Student: The target is an HTH marR-type domain-containing protein, and the chain shown may be only one domain of it: MTIPRFDELIHPSTRLTLVSTLAAVEWAEFAALRDRLEMSDSALSKQLSTLEEAGYVLSERRSNGRRRTVRVRLTDDGRAAFDGHVAALQAILEAARAPISVDD
The binder is an antibody Fv, a heavy chain (H:) paired with a light chain (L:), and it starts as: VH: QVQLQQPGAELVKPGTSMKLSCKASGYTFTRFFMHWVKQRPGQGLEWIGMINPNRGSPKYNENFKSKATLTVDKSSSTAYMQFSSLTSEDSAVYYCVRQDLGGDDDENYRFYWGQGTTLTVSS VL: DIVLTQSPASLAVSLGQRATISCRASESLDLFDINKLHWYQQKPGQPPKLLIFRASNLQSGIPVRFSGSGSRTDFTLTINPVEADDVATYYCHQTFEQPRTFGSGTKLEIK

In silico complex, binder last:
């Protein structure tokens, strides 16, 4: 059972989309994320750096002799925070379905 | 405006436990990570650890794991660092630091520092 | 743990001249083309004050005579021209990985 816990760091639409994308895979290459999210290198770098400093993503620098690449994943903390945030959003939506009182 | 209020000084005896406070105001307490930093007189700065106030989840510098416990009280917007059994090596200035992670093109990638608490452990 | 080696440990500079402070990291601090190295100024009895973040970005409210450069493992803080108010200890700080670490400091004096 996931406890709802609204996360202000994940909530902005760009970061929510990024974290949701990472939640769907084990690892994602930087270039693949950039292309899928239609972001510049600079913008994606800043978003990932923010999430890394929060402990929500882990990056791995790789070298294959031709070019350095970076791949990223959610950490256990990042996954837990995302799941809690999704649960909080779901709770908000469920509360909106509740009947409202009719006044005069 | 962001404020981190710490007591100016604390004098304690060796072998005791105590809890240093850092009361935050001027921002939403649960949105930003809180860090703690130690500085002994005439020496450099040591990172003790950080805590996510939204989740209450601390991370520690391994050197401080057995010495310090980081907690938060959301209702009072206060971060705490509790010492186990104090020694003279714990005499230092202790800072709480709010890390501002910034947004997209946010030029304000900042660390907001408290004024520090001077802890003296003396027999 | 990432070790930050600052040089020199102390520096005496004439007013109006250039001061250069070096910070070398034991591992690259470059993450996603962002260098996670920051520079602080600390005067006695005060908390550290952020000058430069992410290697080269001047913090709001800091005079333009402070600048940062470098990448990966080699970073430089430059103060030009040095003014009397710049007498302080300067620290580099990395947020690339935990534990977060600081350089040992460089004490700037006016000669």
């Amino acid at each position: 059972m996931t406890i709802p816990r609204f996360d202000e760091l994940i909530h902005p639409s760009t970061r929510l989309t990024l974290v949701s994308t990472l939640a769907a895979v084990e690892w994602a290459e930087f270039a693949a994320l950039r292309d899928r999210l239609e972001m510049s290198d600079s913008a994606l770098s800043k978003q990932l750096s923010t999430l890394e400093e929060a402990g929500y993503v882990l990056s791995e620098r790789r070298s294959n002799g031709r070019r350095r690449t970076v791949r990223v994943r959610l950490t256990d903390d990042g996954r837990a925070a995302f799941d809690g945030h999704v649960a909080a959003l779901q709770a908000i939506l469920e509360a909106a379905r509740a009947p409202i009182s009719v006044d005069d | 405006q962001v404020q981190l209020q710490q007591p100016g000084a604390e004098l304690v005896k060796p072998g005791t436990s105590m809890k240093l406070s850092c009361k935050a105001s001027g921002y939403t307490f649960t949105r930003f990570f809180m860090h703690w930093v130690k500085q002994r007189p005439g020496q450099g700065l040591e990172w003790i650890g950080m805590i996510n106030p939204n989740r209450g989840s601390p991370k520690y510098n391994e050197n401080f794991k057995s010495k310090a416990t980081l907690t938060v009280d959301k209702s009072s917007s206060t971060a705490y660092m509790q010492f186990s059994s104090l020694t003279s090596e714990d005499s230092a200035v202790y800072y709480c630091v709010r890390q501002d992670l910034g947004g997209d093109d946010d030029e304000n990638y900042r660390f907001y520092w408290g004024q520090g608490t001077t802890l003296t452990v003396s027999s | 743990d990432i070790v930050l080696t600052q040089s020199p440990a102390s520096l005496a500079v004439s007013l109006g001249q250039r001061a250069t402070i070096s910070c070398r990291a034991s591992e690259s601090l470059d993450l996603f083309d962002i260098n996670k190295l920051h520079w602080y100024q600390q005067k006695p009895g005060q908390p550290p004050k952020l000058l430069i973040f992410r290697a080269s970005n001047l913090q709001s409210g800091i005079p333009v005579r402070f600048s940062g450069s470098g990448s990966r493992t080699d970073f430089t803080l430059t103060i030009n021209p040095v003014e009397a108010d710049d007498v302080a200890t300067y620290y580099c700080h990395q947020t690339f990985e935990q534990p977060r670490t600081f350089g040992s400091g460089t004490k700037l004096e006016i000669k």
Where does it sit on the target, and is any of this measured?

Tutor: Nothing here is measured: both the structures and the binding effects are computed, the latter by scoring modelled interfaces. Numbering simply runs along each chain as shown. In the starting model, the heavy chain covers target residues Arg5 to Leu9 and the helix end around Glu53 and Ala54. H:Phe33 and H:Leu101 rest there, while H:Asn52 and H:Asn54 hydrogen-bond to Tyr56 and to the backbone of Phe6. The light chain places L:Phe32 in a pocket lined by Phe30, Ser45, Leu48, Ser49, Ser59, Val70 and Val72. Beside it, L:Lys36 forms salt bridges with Glu52 and Glu53.

Student: Take a variant with two mutations, H:asparagine 54 to glycine in CDR-H2 and H:aspartate 104 to serine in CDR-H3. How does it fare?

Tutor: It ranks far lower than the parent sequence, which stays as it is. In the parent, the side chain of H:Asn54 hydrogen-bonds to the backbone of target Phe6, and H:Asp104 only grazes Lys46 and Gln47. The model of the variant doesn't settle on a dependable placement, so its new contacts can't be read. Glycine has no side chain to replace that hydrogen bond, which may contribute, but the two mutations come together and neither can be blamed alone.

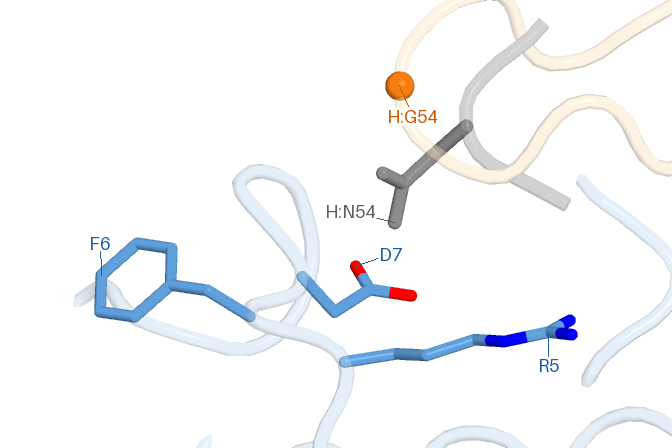
H:asparagine 54 to glycine, with the old side chain in gray, the new one in orange and target residues Arg5, Phe6 and Asp7 in blue. These views use one predicted model apiece and draw its polar contacts as dashes; the description keeps to bonds found in a majority of the models.

Student: Next, two mutations in CDR-H3: H:leucine 101 to isoleucine and H:tyrosine 109 to tryptophan. Both keep the general character of the side chain. Does that help?

Tutor: The modelled interface deteriorates, and the parent sequence is kept. H:Leu101 touches target Leu9, Glu53 and Ala54, whereas the isoleucine keeps only Leu9. H:Tyr109 both hydrogen-bonds to Glu53 and lies against it; the tryptophan still lies against it but loses the hydrogen bond. Either loss could matter, and this variant can't separate them.

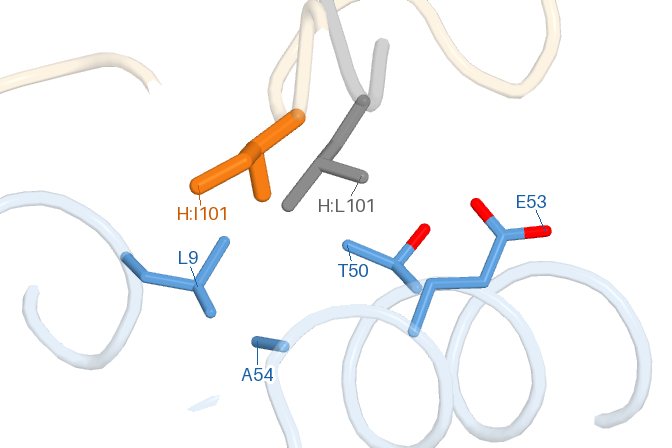
H:leucine 101 to isoleucine, shown with target residues Leu9, Thr50, Glu53 and Ala54.

Student: What if H:leucine 101 becomes valine instead, together with L:glutamate 97 to glutamine in CDR-L3?

Tutor: This variant ranks lower too, so nothing is carried forward. The valine keeps Leu9 and gains Thr50, but again loses Glu53 and Ala54. L:Glu97 has no steady contact with the target, before or after the change. The smaller valine probably fills the site less well, though the pairing leaves some doubt.

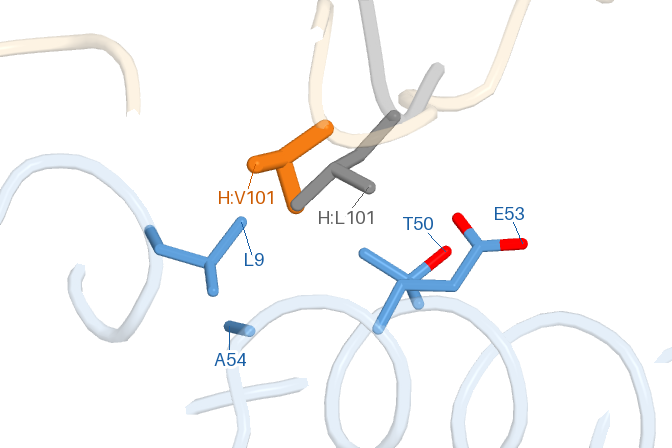
H:leucine 101 to valine, shown with target residues Leu9, Thr50, Glu53 and Ala54.

Student: Now the light-chain pocket: L:phenylalanine 32 to tyrosine, in CDR-L1. This adds a hydroxyl to a ring surrounded by both greasy and polar residues.

Tutor: The change is close to neutral: the variant ranks about level with the parent sequence, which is retained. The tyrosine keeps most of the pocket contacts and the backbone hydrogen bond to target Ser45. It loses Val72 but gains a hydrogen bond to Ser59. A plausible reading is that the gain and the loss roughly cancel.

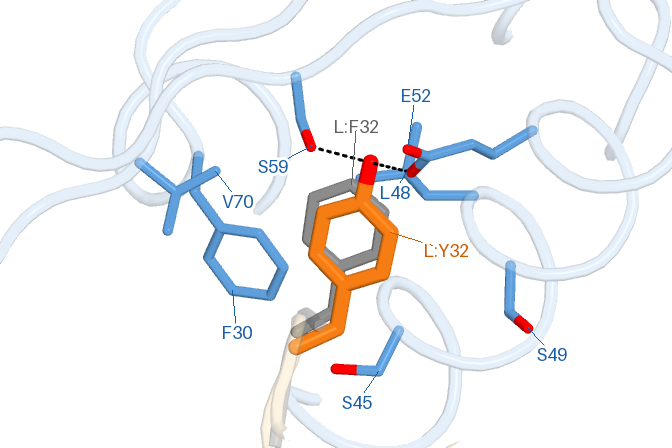
L:phenylalanine 32 to tyrosine, shown with target residues Phe30, Ser45, Leu48, Ser49, Glu52, Ser59 and Val70.

Student: The same kind of swap can be made in CDR-L3: L:phenylalanine 96 to tyrosine. What happens there?

Tutor: This one is computed to be favorable, and it becomes the new parent sequence. The contacts don't explain why. Both side chains only brush target Glu52 and Arg61, and elsewhere H:Tyr109 even stops lying against Glu53. A hydroxyl near charged residues is chemically reasonable, but this model shows no new bond from it.

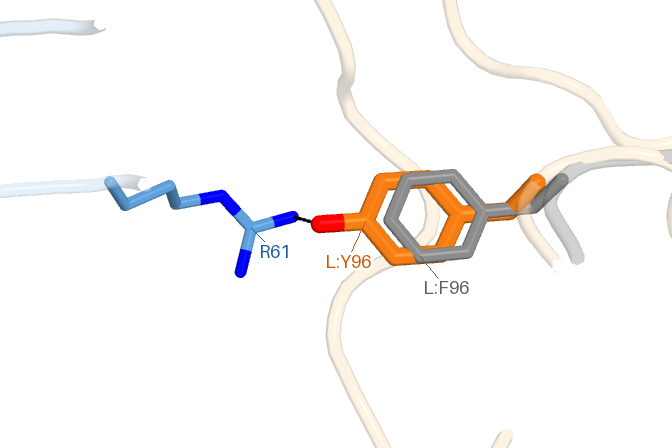
L:phenylalanine 96 to tyrosine, shown with target residue Arg61.

Student: Building on that parent, consider H:phenylalanine 33 to aspartate in CDR-H1.

Tutor: It ranks far lower, and the parent sequence stands. H:Phe33 rests on target Ala54, a small nonpolar residue. With aspartate, the model no longer finds a dependable placement. The likely reason is that a charged side chain is a poor replacement for an aromatic ring against a nonpolar surface.

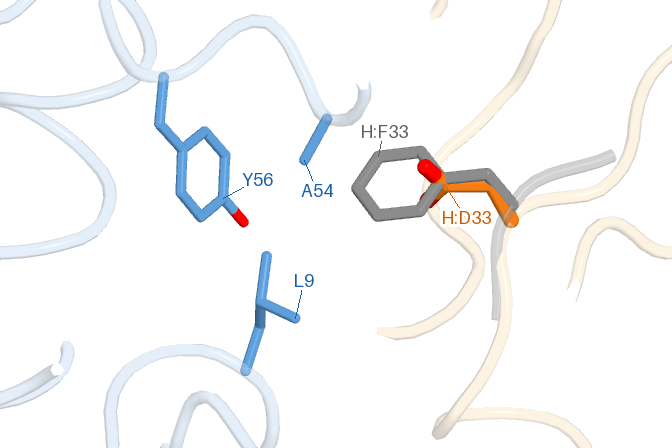
H:phenylalanine 33 to aspartate, shown with target residues Leu9, Ala54 and Tyr56.

Student: Back to H:leucine 101, this time to arginine. There are acids nearby, so could a positive charge pay off?

Tutor: The modelled interaction gets much weaker, so leucine stays. The arginine still touches target Leu9 but loses Thr50, Glu53 and Ala54, and it ends up near Arg15, a like charge. That repulsion, added to the lost contacts, probably accounts for the drop. H:Arg31 gains a salt bridge with Glu8 and H:Tyr109 lies against Glu53 again, yet neither rescues the prediction.

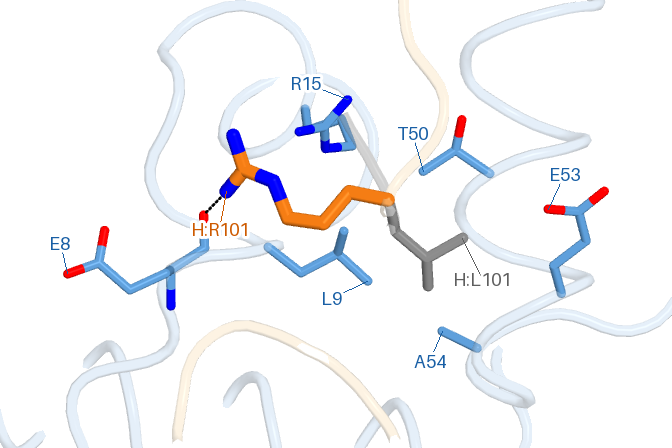
H:leucine 101 to arginine, shown with target residues Glu8, Leu9, Arg15, Thr50, Glu53 and Ala54.

Student: Does L:phenylalanine 32 to tyrosine behave differently now that L:Tyr96 is in the parent?

Tutor: Not noticeably; the two rank about the same, and phenylalanine is kept. The tyrosine holds on to target Phe30, Ser45, Leu48 and Val70 but loses Ser59 and Val72, and this time no hydrogen bond to Ser59 appears. H:Arg31 and H:Tyr109 pick up contacts with Glu8 and Glu53, which may offset the loss. In both backgrounds, the pocket accepts either aromatic ring.

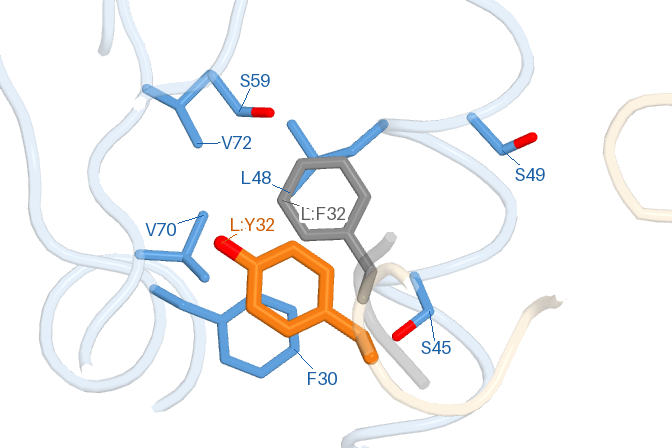
L:phenylalanine 32 to tyrosine in the newer parent, shown with target residues Phe30, Ser45, Leu48, Ser49, Ser59, Val70 and Val72.

Student: And H:leucine 101 to methionine? It is flexible, uncharged and close to leucine in size.

Tutor: It ranks lower, and the parent sequence is unchanged. Methionine keeps target Leu9 but loses Thr50, Glu53 and Ala54. Since this is the only mutation, the result belongs to position 101. Being nonpolar is evidently not enough here; the replacement also seems to need leucine's reach across to Glu53 and Ala54.

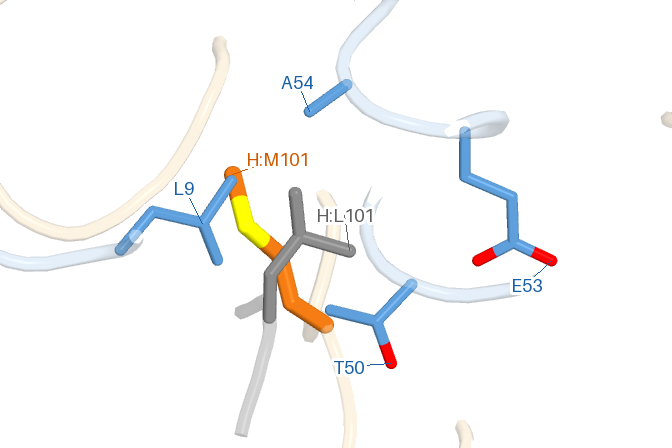
H:leucine 101 to methionine, shown with target residues Leu9, Thr50, Glu53 and Ala54.

Student: L:glutamine 98 in CDR-L3 has no steady contact with the target. What does changing it to phenylalanine do?

Tutor: The modelled interface improves, and L:Phe98 joins the parent sequence. The new ring lies against target Gly55, and L:Arg100 now forms a salt bridge with Glu52. On the heavy chain, H:Lys59 loses its salt bridge with Asp77, while H:Arg55 is no longer listed near the like charge of Arg5. The added nonpolar contact probably helps, since the ring covers surface that glutamine left free.

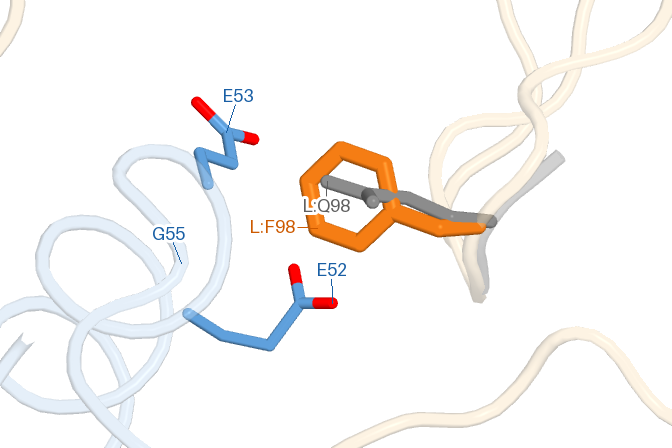
L:glutamine 98 to phenylalanine, shown with target residues Glu52, Glu53 and Gly55.

Student: What about H:threonine 30 to leucine in CDR-H1?

Tutor: The ranking hardly moves, and threonine stays. Neither side chain has a steady contact with the target, which fits the flat result.

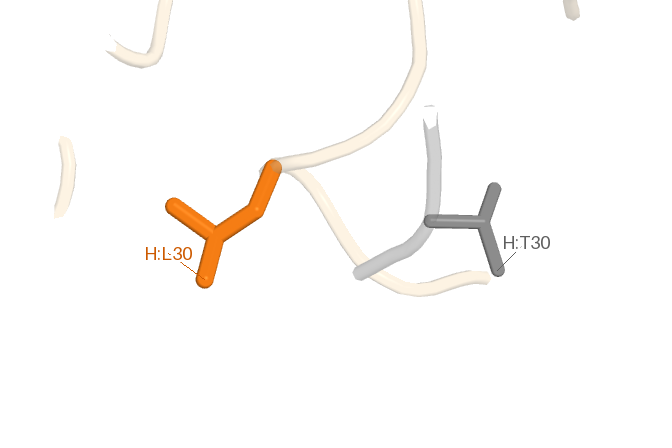
H:threonine 30 to leucine, with the old binder laid onto the new pose; no target residue is close enough to be drawn.

Student: L:glutamate 97 to glutamine appeared earlier alongside a second mutation. How does it do alone?

Tutor: It is about neutral, so glutamate remains. Both side chains make only slight contact with target Glu52, and removing the negative charge changes little. This also makes the valine at H:101 the likelier cause of the earlier drop, although the parent sequence was different then.

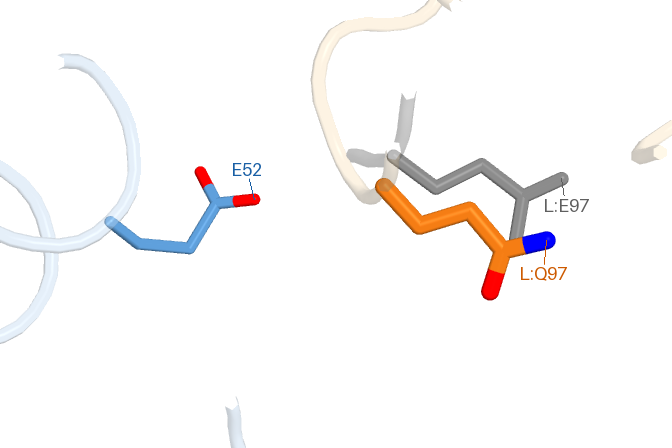
L:glutamate 97 to glutamine, shown with target residue Glu52.

Student: Now a pair across both chains: H:glycine 102 to asparagine in CDR-H3 and L:isoleucine 34 to leucine in CDR-L1.

Tutor: The pair ranks higher, and both mutations enter the parent sequence. The contacts say little about why. The asparagine, like the glycine, only grazes the target, around Leu9 and Arg15, and the leucine rests on Ser45 just as the isoleucine did. Which of the two matters remains open.

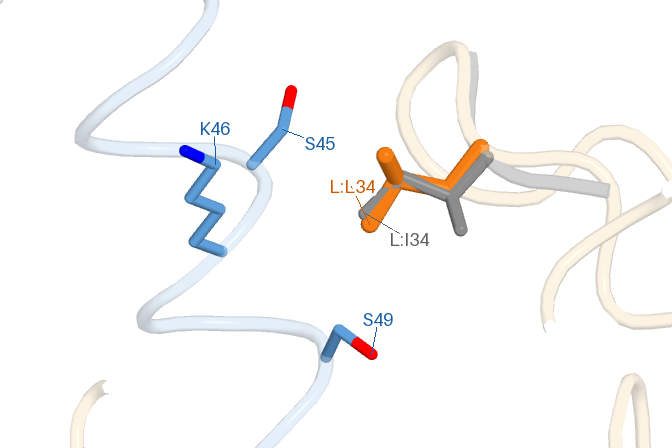
L:isoleucine 34 to leucine, shown with target residues Ser45, Lys46 and Ser49.

Student: Next, H:arginine 55 to lysine in CDR-H2 with L:threonine 95 to aspartate in CDR-L3. The first keeps the charge; the second adds one.

Tutor: Together they are computed to be strongly unfavorable, and the parent sequence holds. H:Arg55 had been lying against target Arg5, Ala80 and Ala81. In the variant the whole binder sits differently: the lysine pairs with Glu38, and the new aspartate comes near Asp41, a like charge. That repulsion may contribute, but with a shifted pose and two mutations, no single cause can be assigned.

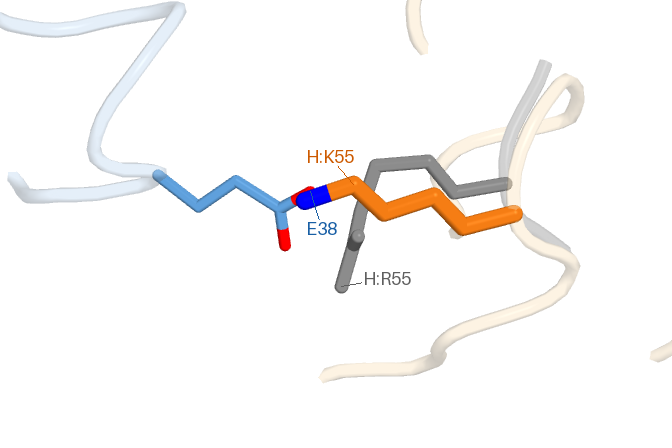
H:arginine 55 to lysine, with the old binder laid onto the new pose, shown with target residue Glu38.

Student: And L:glutamate 97 to tyrosine together with L:arginine 100 to histidine?

Tutor: This variant ranks far lower, and the parent sequence is kept. L:Arg100 loses its salt bridge with target Glu52, and the histidine has no steady contact. The tyrosine merely brushes Arg61. H:Tyr109 also loses its hydrogen bond to Glu53, while L:Asp30 gains a salt bridge with Arg61. Losing a positive charge beside an acid probably hurts, but the tyrosine's share is unknown.

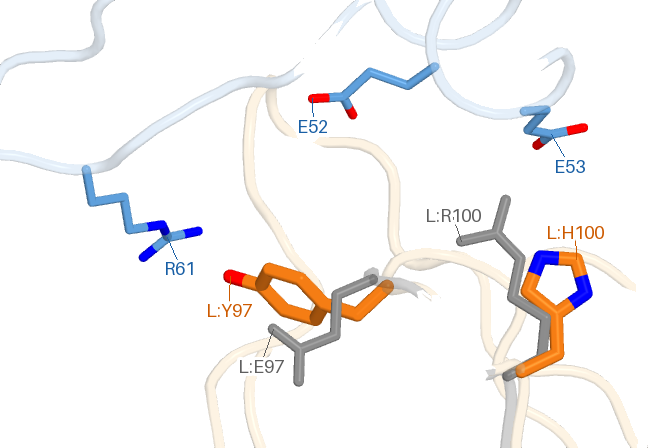
L:arginine 100 to histidine and L:glutamate 97 to tyrosine, shown with target residues Glu52, Glu53 and Arg61.

Student: So which design is best overall?

Tutor: It is the parent sequence that now carries L:Tyr96, L:Phe98, H:Asn102 and L:Leu34, and it ranks far higher than the start: VH: QVQLQQPGAELVKPGTSMKLSCKASGYTFTRFFMHWVKQRPGQGLEWIGMINPNRGSPKYNENFKSKATLTVDKSSSTAYMQFSSLTSEDSAVYYCVRQDLNGDDDENYRFYWGQGTTLTVSS VL: DIVLTQSPASLAVSLGQRATISCRASESLDLFDLNKLHWYQQKPGQPPKLLIFRASNLQSGIPVRFSGSGSRTDFTLTINPVEADDVATYYCHQTYEFPRTFGSGTKLEIK
In its model, L:Tyr96 does hydrogen-bond to target Arg61, L:Phe98 rests on Gly55, and L:Arg100 pairs with Glu52. Whether it really binds is unknown.

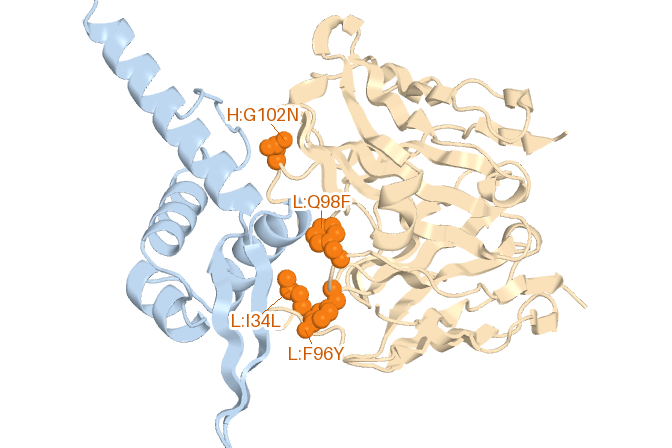
The whole final complex, with the target in pale blue, the binder in pale orange and the side chains that differ from the start as orange spheres.

Student: What, then, does this target want from a binder?

Tutor: The predictions favor leucine at H:101, spanning target Leu9, Glu53 and Ala54. Methionine and arginine each rank lower alone, and isoleucine and valine do so in pairs. They favor an aromatic ring at H:33 against Ala54, and warn against aspartate there. L:32 wants an aromatic ring in its pocket, with phenylalanine and tyrosine about equal. Tyrosine at L:96 and phenylalanine at L:98 are each supported individually, while H:Asn102 and L:Leu34 are supported only as a pair.

Around acidic Glu52 and Glu53, the model uses positive charge from L:Lys36 and L:Arg100, plus a hydrogen bond from H:Tyr109. Keeping these is sensible, though L:Lys36 is never varied and the other two change only in company. The same caution covers H:Asn54 and H:Arg55, whose contacts look useful but whose mutations are never isolated. H:30 tolerates leucine and L:97 tolerates glutamine, so little is expected from either swap. Above all, avoid placing positive charge near Arg15, and be wary of negative charge near Asp41.